# Side-chain swaps in a nanobody against a bacterial RES domain protein

The target is a bacterial RES domain protein.

Target sequence: MLDPDNVPAVGPNERLSRFILTKRHVNQETKLPKADAFVPHPYDELSVTRDLDASEQEVWQAGHDVAQQRSKPLMGRCDVIAASYVGQKLKTVPDPVDGNPNHVNVALWPSDKPQQRLIALEIAAVATFVPTPTADLS

Starting nanobody, numbered sequentially along the chain: EVQLQESGGGLVQAGGSLRLSCAASGSLDNVLFLGWYRQAPGKQREVVAVISSDGRTLYVDSVKGRFTISRDNAKNTVYLQMNSLKPEDTAVYYCNVEFEGPDGREEWGKGTLVTVSS

Folding the sequences together gives this model.
Amino acid sequence: MLDPDNVPAVGPNERLSRFILTKRHVNQETKLPKADAFVPHPYDELSVTRDLDASEQEVWQAGHDVAQQRSKPLMGRCDVIAASYVGQKLKTVPDPVDGNPNHVNVALWPSDKPQQRLIALEIAAVATFVPTPTADLS
Amino acid sequence: EVQLQESGGGLVQAGGSLRLSCAASGSLDNVLFLGWYRQAPGKQREVVAVISSDGRTLYVDSVKGRFTISRDNAKNTVYLQMNSLKPEDTAVYYCNVEFEGPDGREEWGKGTLVTVSS
């Protein structure tokens, strides 16, 4: 995990993980991500976790912590390369928080909600769903 | 080719204000983001404030409510108004432009030092 007091800028090739806490965010038959996973509701911000200086176990632990805080299951994560957000004219901003120094805010969403949804659809189309490992069923 | 020149840095006491200016030479057509970044000694360069081509703004949490980014298209200049300055704001402040395009081209200014004394 990164040093929360001194984190680097997000590189264009970094993998950013969006944790999935509800089945409705992924098509259950195809396992393809849905736009709903990437809508920045309600605060026009989208929280993701970067994998720089983080093991797979550390990334999953961040997802587990988010799921516990919201009293929801951790279904998996949707991985997107940072450049895909920038290509949608969004900004990937390091935003370390207590317990997750690798937290990133995807910011500068347009205020228009239908436009946000079109962007979310484009991001979902390039995202890869990774289900939670079976050992993490508690 | 675009060149960026910062000005307005200096020494100020805590609680004071400064206004940074960044004048651009050349075309700002196809600009995606204009922004201010800062780098304190021994630390990575961090975002301070960004303004998109359509006027949306972003601030790092530590400066929200204290700093304001703005642009003047007629003068080809971006500003950072810094109020209620703290010693933690001491850094070299850099202007940056990111352009639309396949290579993600960006340009940086040379920086202006801001020192906030306690």
């Amino acid at each position: 995990m990164l040093d929360p007091d001194n984190v680097p800028a997000v590189g264009p090739n970094e993998r950013l993980s969006r944790f999935i806490l509800t089945k409705r965010h992924v098509n259950q038959e195809t396992k393809l991500p849905k736009a709903d996973a990437f809508v920045p509701h309600p605060y026009d911000e989208l929280s993701v976790t970067r994998d720089l200086d983080a093991s797979e176990q550390e990334v999953w632990q961040a997802g587990h912590d988010v799921a516990q805080q919201r009293s929801k299951p951790l279904m998996g994560r949707c991985d997107v390369i940072a450049a895909s957000y920038v290509g949608q004219k969004l900004k990937t901003v390091p935003d370390p928080v207590d317990g997750n120094p690798n937290h990133v805010n995807v910011a500068l969403w347009p205020s228009d909600k239908p436009q946000q949804r079109l962007i979310a659809l484009e991001i979902a189309a390039v995202a890869t769903f990774v289900p939670t490992p079976t050992a993490d069923l508690s | 080719e675009v060149q960026l020149q910062e000005s307005g840095g200096g020494l100020v006491q805590a609680g004071g204000s400064l206004r940074l200016s960044c004048a651009a030479s050349g075309s700002l057509d196809n600009v995606l983001f204009l922004g201010w970044y800062r780098q304190a000694p021994g630390k990575q360069r961090e975002v301070v404030a960004v303004i998109s081509s359509d006027g949306r703004t972003l601030y790092v949490d530590s400066v929200k409510g204290r700093f304001t980014i703005s642009r003047d298209n007629a003068k080809n200049t971006v500003y950072l108004q810094m109020n209620s300055l703290k010693p933690e704001d001491t850094a070299v402040y850099y202007c940056n432009v990111e352009f639309e395009g396949p290579d993600g081209r960006e340009e940086w200014g040379k920086g202006t030092l801001v020192t906030v004394s306690s």

Nothing here was measured: all structures and effects on binding are computed predictions.

## CDR1 and CDR2 around target K89, K91 and L108

Round 1 puts S52N into CDR2, and the target is predicted to be engaged better than by the starting design. The serine has no steady partner, whereas the longer asparagine hydrogen-bonds to the backbone of target K89. Nearby, binder S53 gains a hydrogen bond and D54 a salt bridge to the same lysine, while framework contacts shift. The amide probably helps settle CDR2 against this target loop. The variant becomes the current lead.

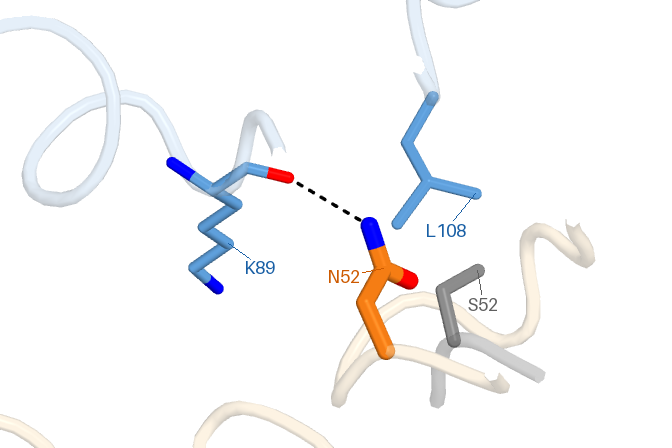
S52N beside target K89 and L108, with the old side chain gray, the new one orange and target residues blue. Each close-up shows one of several predicted models, with close polar atoms joined by dashes; a bond that most other predictions lack is treated as absent in the text.

Round 2 makes the CDR1 swap F33G, and the binder's modelled hold on the target is far weaker. The phenylalanine lies against target V86, K89, L90, K91 and L108, a surface of hydrophobic side chains and lysine stems. With glycine, the complex cannot be placed reliably, which suggests that the ring is a central anchor. F33 stays.

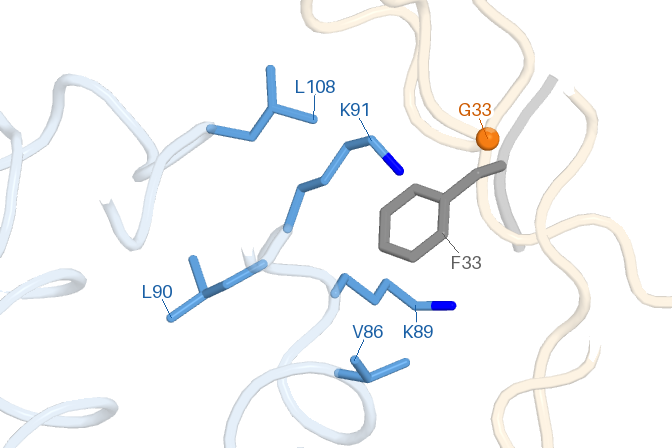
F33G with target V86, K89, L90, K91 and L108.

Round 3 tests F33D, predicted to be a weaker binder than the current lead. The aspartate touches target K91 and forms a salt bridge with it, but gives up the ring's other contacts. Binder V50 meets K91, while Y37 loses its hydrogen bond there. A charge pair apparently cannot replace broad nonpolar coverage, and the swap is dropped.

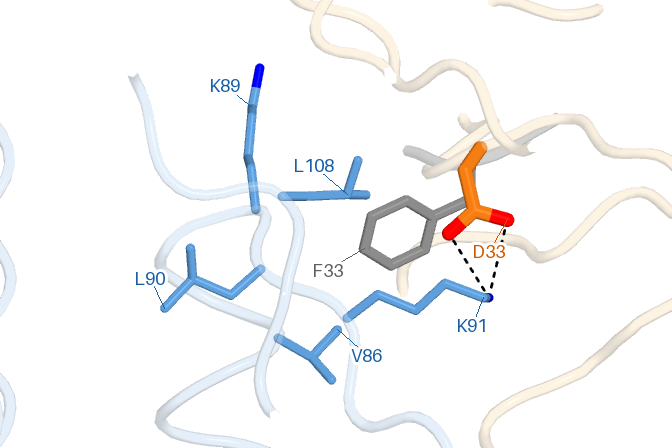
F33D with target V86, K89, L90, K91 and L108.

Round 4 introduces T57L in CDR2, and the variant is expected to associate with the target as readily as the current lead. Both side chains only graze target L108, so the added hydrophobic bulk seems to find little to cover. Framework Q44 loses its hydrogen bond to the backbone of target V7 without evident cost. T57 is retained.

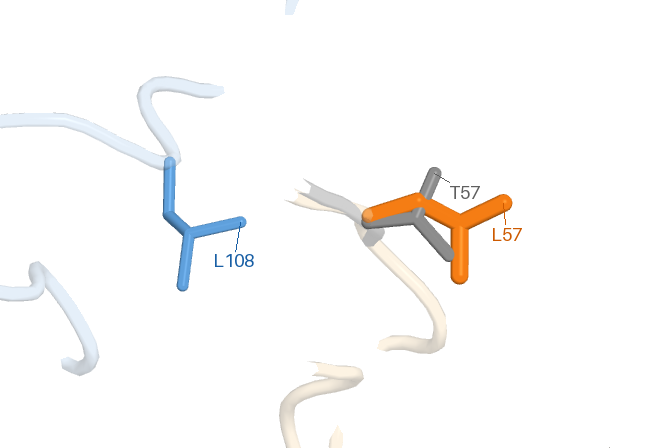
T57L near target L108.

Round 5 tries R56N in CDR2, and the variant is predicted to bind better. The arginine hydrogen-bonds to the backbone of target L108 and rests against P110. Asparagine gives up that bond but lies along L108, W109 and P110, and binder V50 gains contact with target K91. A compact polar side chain may fit this loop more closely than a long charged one. Although binder D61 now approaches the like-charged target E45, the variant becomes the current lead.

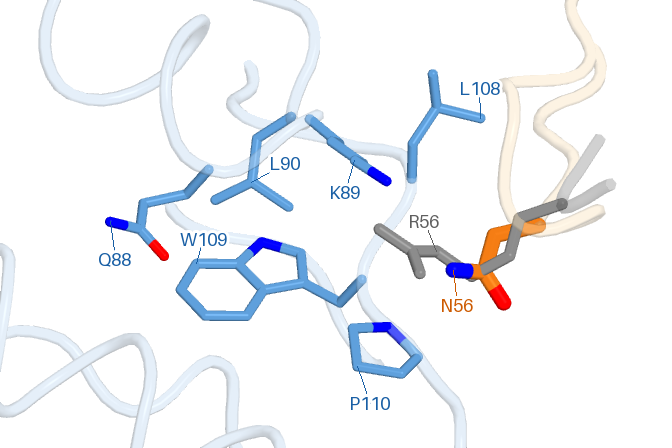
R56N with target Q88, K89, L90, L108, W109 and P110.

## CDR3 and CDR1 at the target lysines

Round 6 places E98D in CDR3, and predicted engagement is worse than with the current lead. The glutamate forms a salt bridge with target K91, while aspartate keeps no steady contact. Binder S53 also loses its hydrogen bond to target K89. The charge is preserved, so the likely problem is reach, aspartate being shorter by a methylene group. E98 stays.

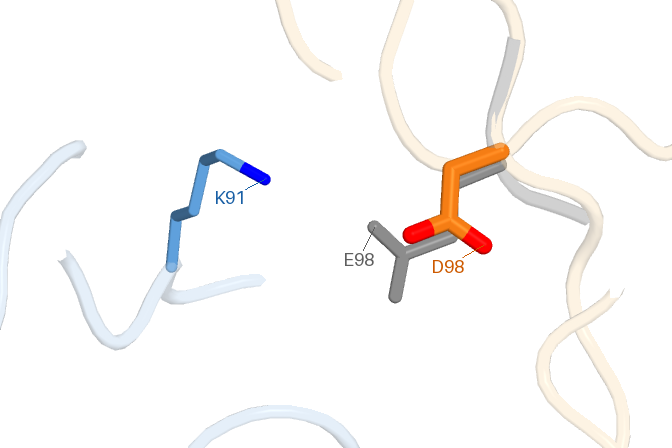
E98D near target K91.

Round 7 makes the CDR1 swap L32V, and the computed hold on the target is essentially unchanged. Valine leans on target K89 just as leucine does, so the smaller aliphatic side chain appears sufficient. The close approach of binder D61 to target E45 disappears without a clear benefit. The current lead keeps L32.

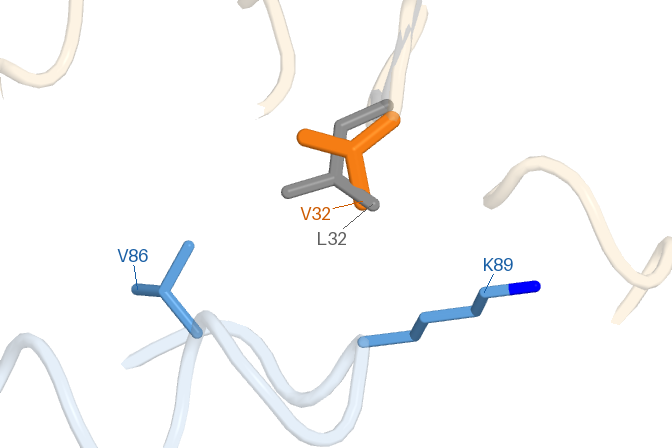
L32V with target V86 and K89.

## CDR2 and CDR3 along the target loops

Round 8 tests N56L, modelled as a weaker binder than the current lead. Leucine keeps the contact with target L108 but loses W109 and P110. Elsewhere, binder F33 leaves target V86, binder V50 leaves target K91, and framework contacts near the target's N-terminus rearrange. Since asparagine outperforms both arginine and leucine, fit along the loop seems to matter more than hydrophobicity. N56 stays.

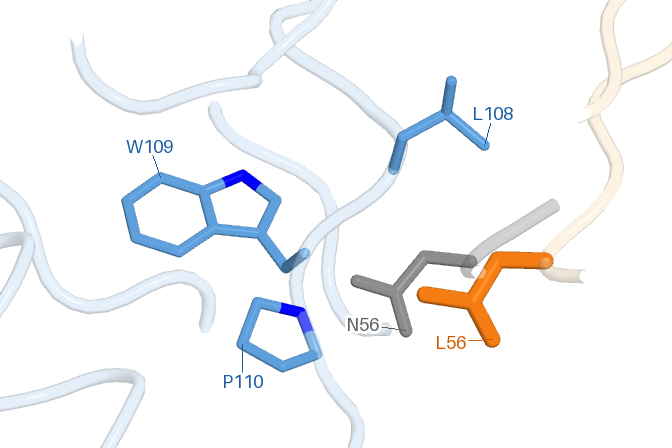
N56L with target L108, W109 and P110.

Round 9 introduces P102I in CDR3, and the variant is predicted to associate about as readily as the current lead. Proline only brushes target P12, and isoleucine has no lasting partner, so this position seems peripheral. Binder Y37 loses its hydrogen bond to target K91 with little apparent effect. The swap is not carried forward.

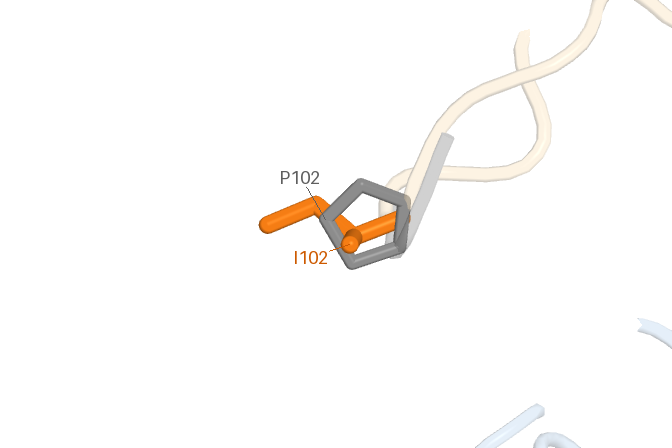
P102I, with no target residue close enough to be drawn.

Round 10 tries D54Q in CDR2, and the variant is expected to bind far worse. Glutamine still touches target K89 but, being neutral, cannot keep the aspartate's salt bridge. Binder S53 and Y37 lose their hydrogen bonds to target K89 and K91, respectively, and binder F33 loses target V86. A salt bridge from binder E100 to K89 does not compensate, suggesting that the charge is needed specifically on the CDR2 side. D54 stays.

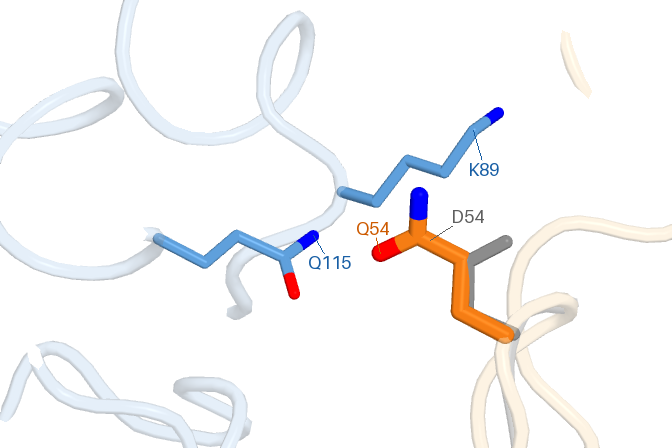
D54Q with target K89 and Q115.

## CDR3 and CDR2 around target V86 and K89

Round 11 puts G104F into CDR3, and the target is predicted to be engaged better than by the current lead. Glycine makes no steady contact. The phenylalanine settles between target loop residues G11 and P12 and helix residues A83 and V86. These small, largely nonpolar residues suit a flat ring, which probably buries surface that was left uncovered. The variant becomes the current lead.

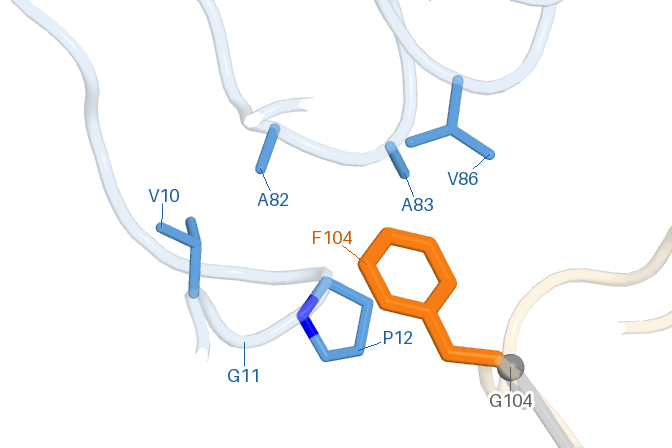
G104F with target V10, G11, P12, A82, A83 and V86.

Round 12 tests F104R, and the modelled hold is about the same. Of the ring's partners, arginine keeps only target V86. Meanwhile, binder L58 reaches target K91, and binder K64 forms a salt bridge with target E45, which binder D61 also approaches. The new contacts may offset the loss, or a long side chain covering V86 may supply much of the benefit over glycine. F104 is retained.

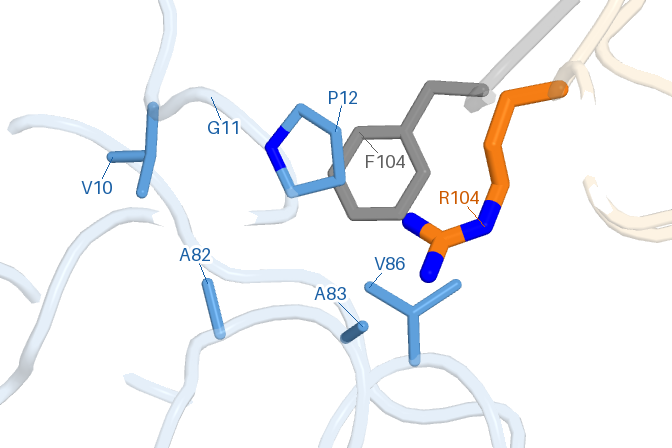
F104R with target V10, G11, P12, A82, A83 and V86.

Round 13 makes the CDR2 swap S53T, computed to be no different from the current lead in binding. Both residues make only glancing contact with target K89 in this comparison, and threonine preserves the small, hydroxyl-bearing character of the position. Added contacts from binder N56 to target L108 and from binder F104 to target A82 bring no clear gain. S53 stays.

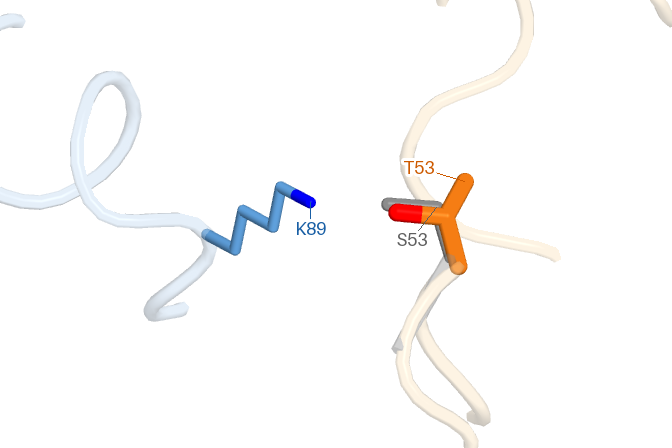
S53T near target K89.

Round 14 introduces E98L, and the variant is predicted to associate far less readily than the current lead. Leucine forfeits the salt bridge with target K91 and merely skims target V86. Binder L32 also loses target K89, and binder Q44 loses its bond to the backbone of target V7. Together with E98D, this suggests that the position needs both negative charge and enough length to deliver it. E98 is retained.

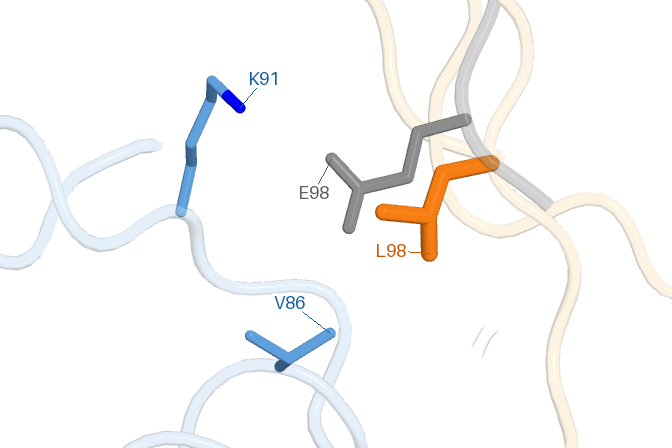
E98L with target V86 and K91.

## The CDRs around target L108 and P12

Round 15 tries L58M in CDR2, and the variant is expected to bind better. Methionine touches target A107 and L108, just as leucine does, so its own contacts do not explain the gain. Its flexible, unbranched chain may permit a closer fit: binder V50 now meets target L108, and binder K64 pairs with target E45, although binder D61 also nears that acid. The variant becomes the current lead.

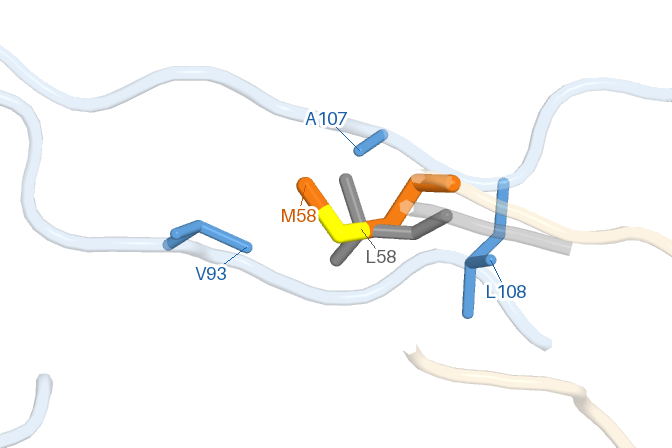
L58M with target V93, A107 and L108.

Round 16 puts F33L into CDR1, and predicted engagement is far worse than with the current lead. The ring spans target V86, K89, L90, K91 and L108, whereas leucine yields no dependable model of the complex. With glycine and aspartate also falling short, the site appears to need the size and flat shape of the ring, beyond hydrophobicity alone. F33 stays.

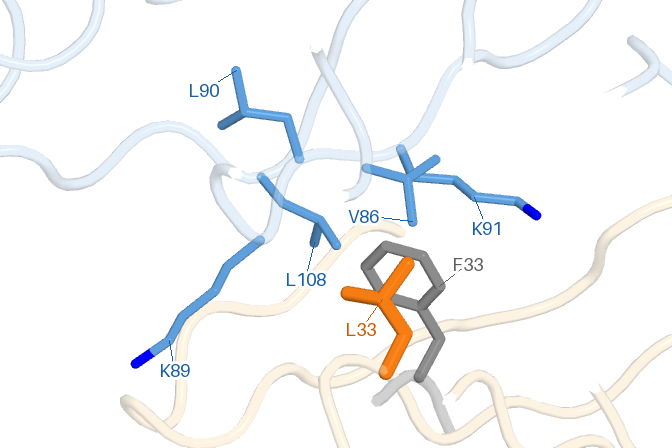
F33L with target V86, K89, L90, K91 and L108.

Round 17 makes the CDR3 swap D103Y, and the computed hold is weaker. Neither residue contacts the target steadily, but neighboring F104 loses target G11 and A83, and binder F33 loses target V86. The effect is probably indirect, with the bulky tyrosine altering how CDR3 sits. D103 is retained.

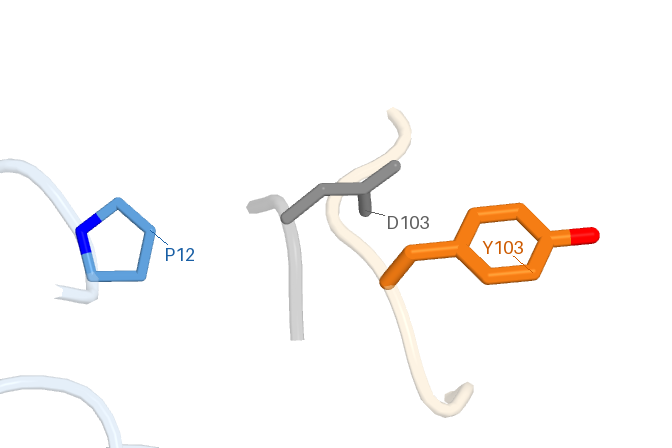
D103Y near target P12.

## What the target wants from a binder

The best design carries S52N, R56N, L58M and G104F and is predicted to bind far better than the starting nanobody.

Final sequence: EVQLQESGGGLVQAGGSLRLSCAASGSLDNVLFLGWYRQAPGKQREVVAVINSDGNTMYVDSVKGRFTISRDNAKNTVYLQMNSLKPEDTAVYYCNVEFEGPDFREEWGKGTLVTVSS

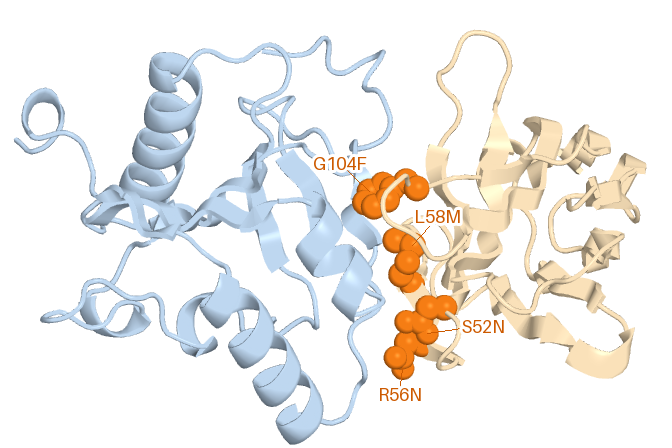
The final complex, with the target pale blue, the binder pale orange and side chains that differ from the start as orange spheres.

The predictions favor a phenylalanine at binder position 33, covering the target surface from V86 to L108, with acids placed to meet the lysines there: D54 for target K89 and the longer E98 for target K91. In CDR2, they favor asparagine at 52 to bond with the target's K89 backbone, asparagine at 56 to lie along target W109 and P110, and methionine at 58 against target A107 and L108. Binder position 104 benefits from a large side chain that reaches target V86, with phenylalanine and arginine faring alike.

Binder positions 32, 53, 57 and 102 tolerate the swaps tried without predicted gain. The models argue against replacing the ring at 33 with a smaller residue, removing the charge at 54 or 98, shortening E98, or placing leucine at 56 or tyrosine at 103.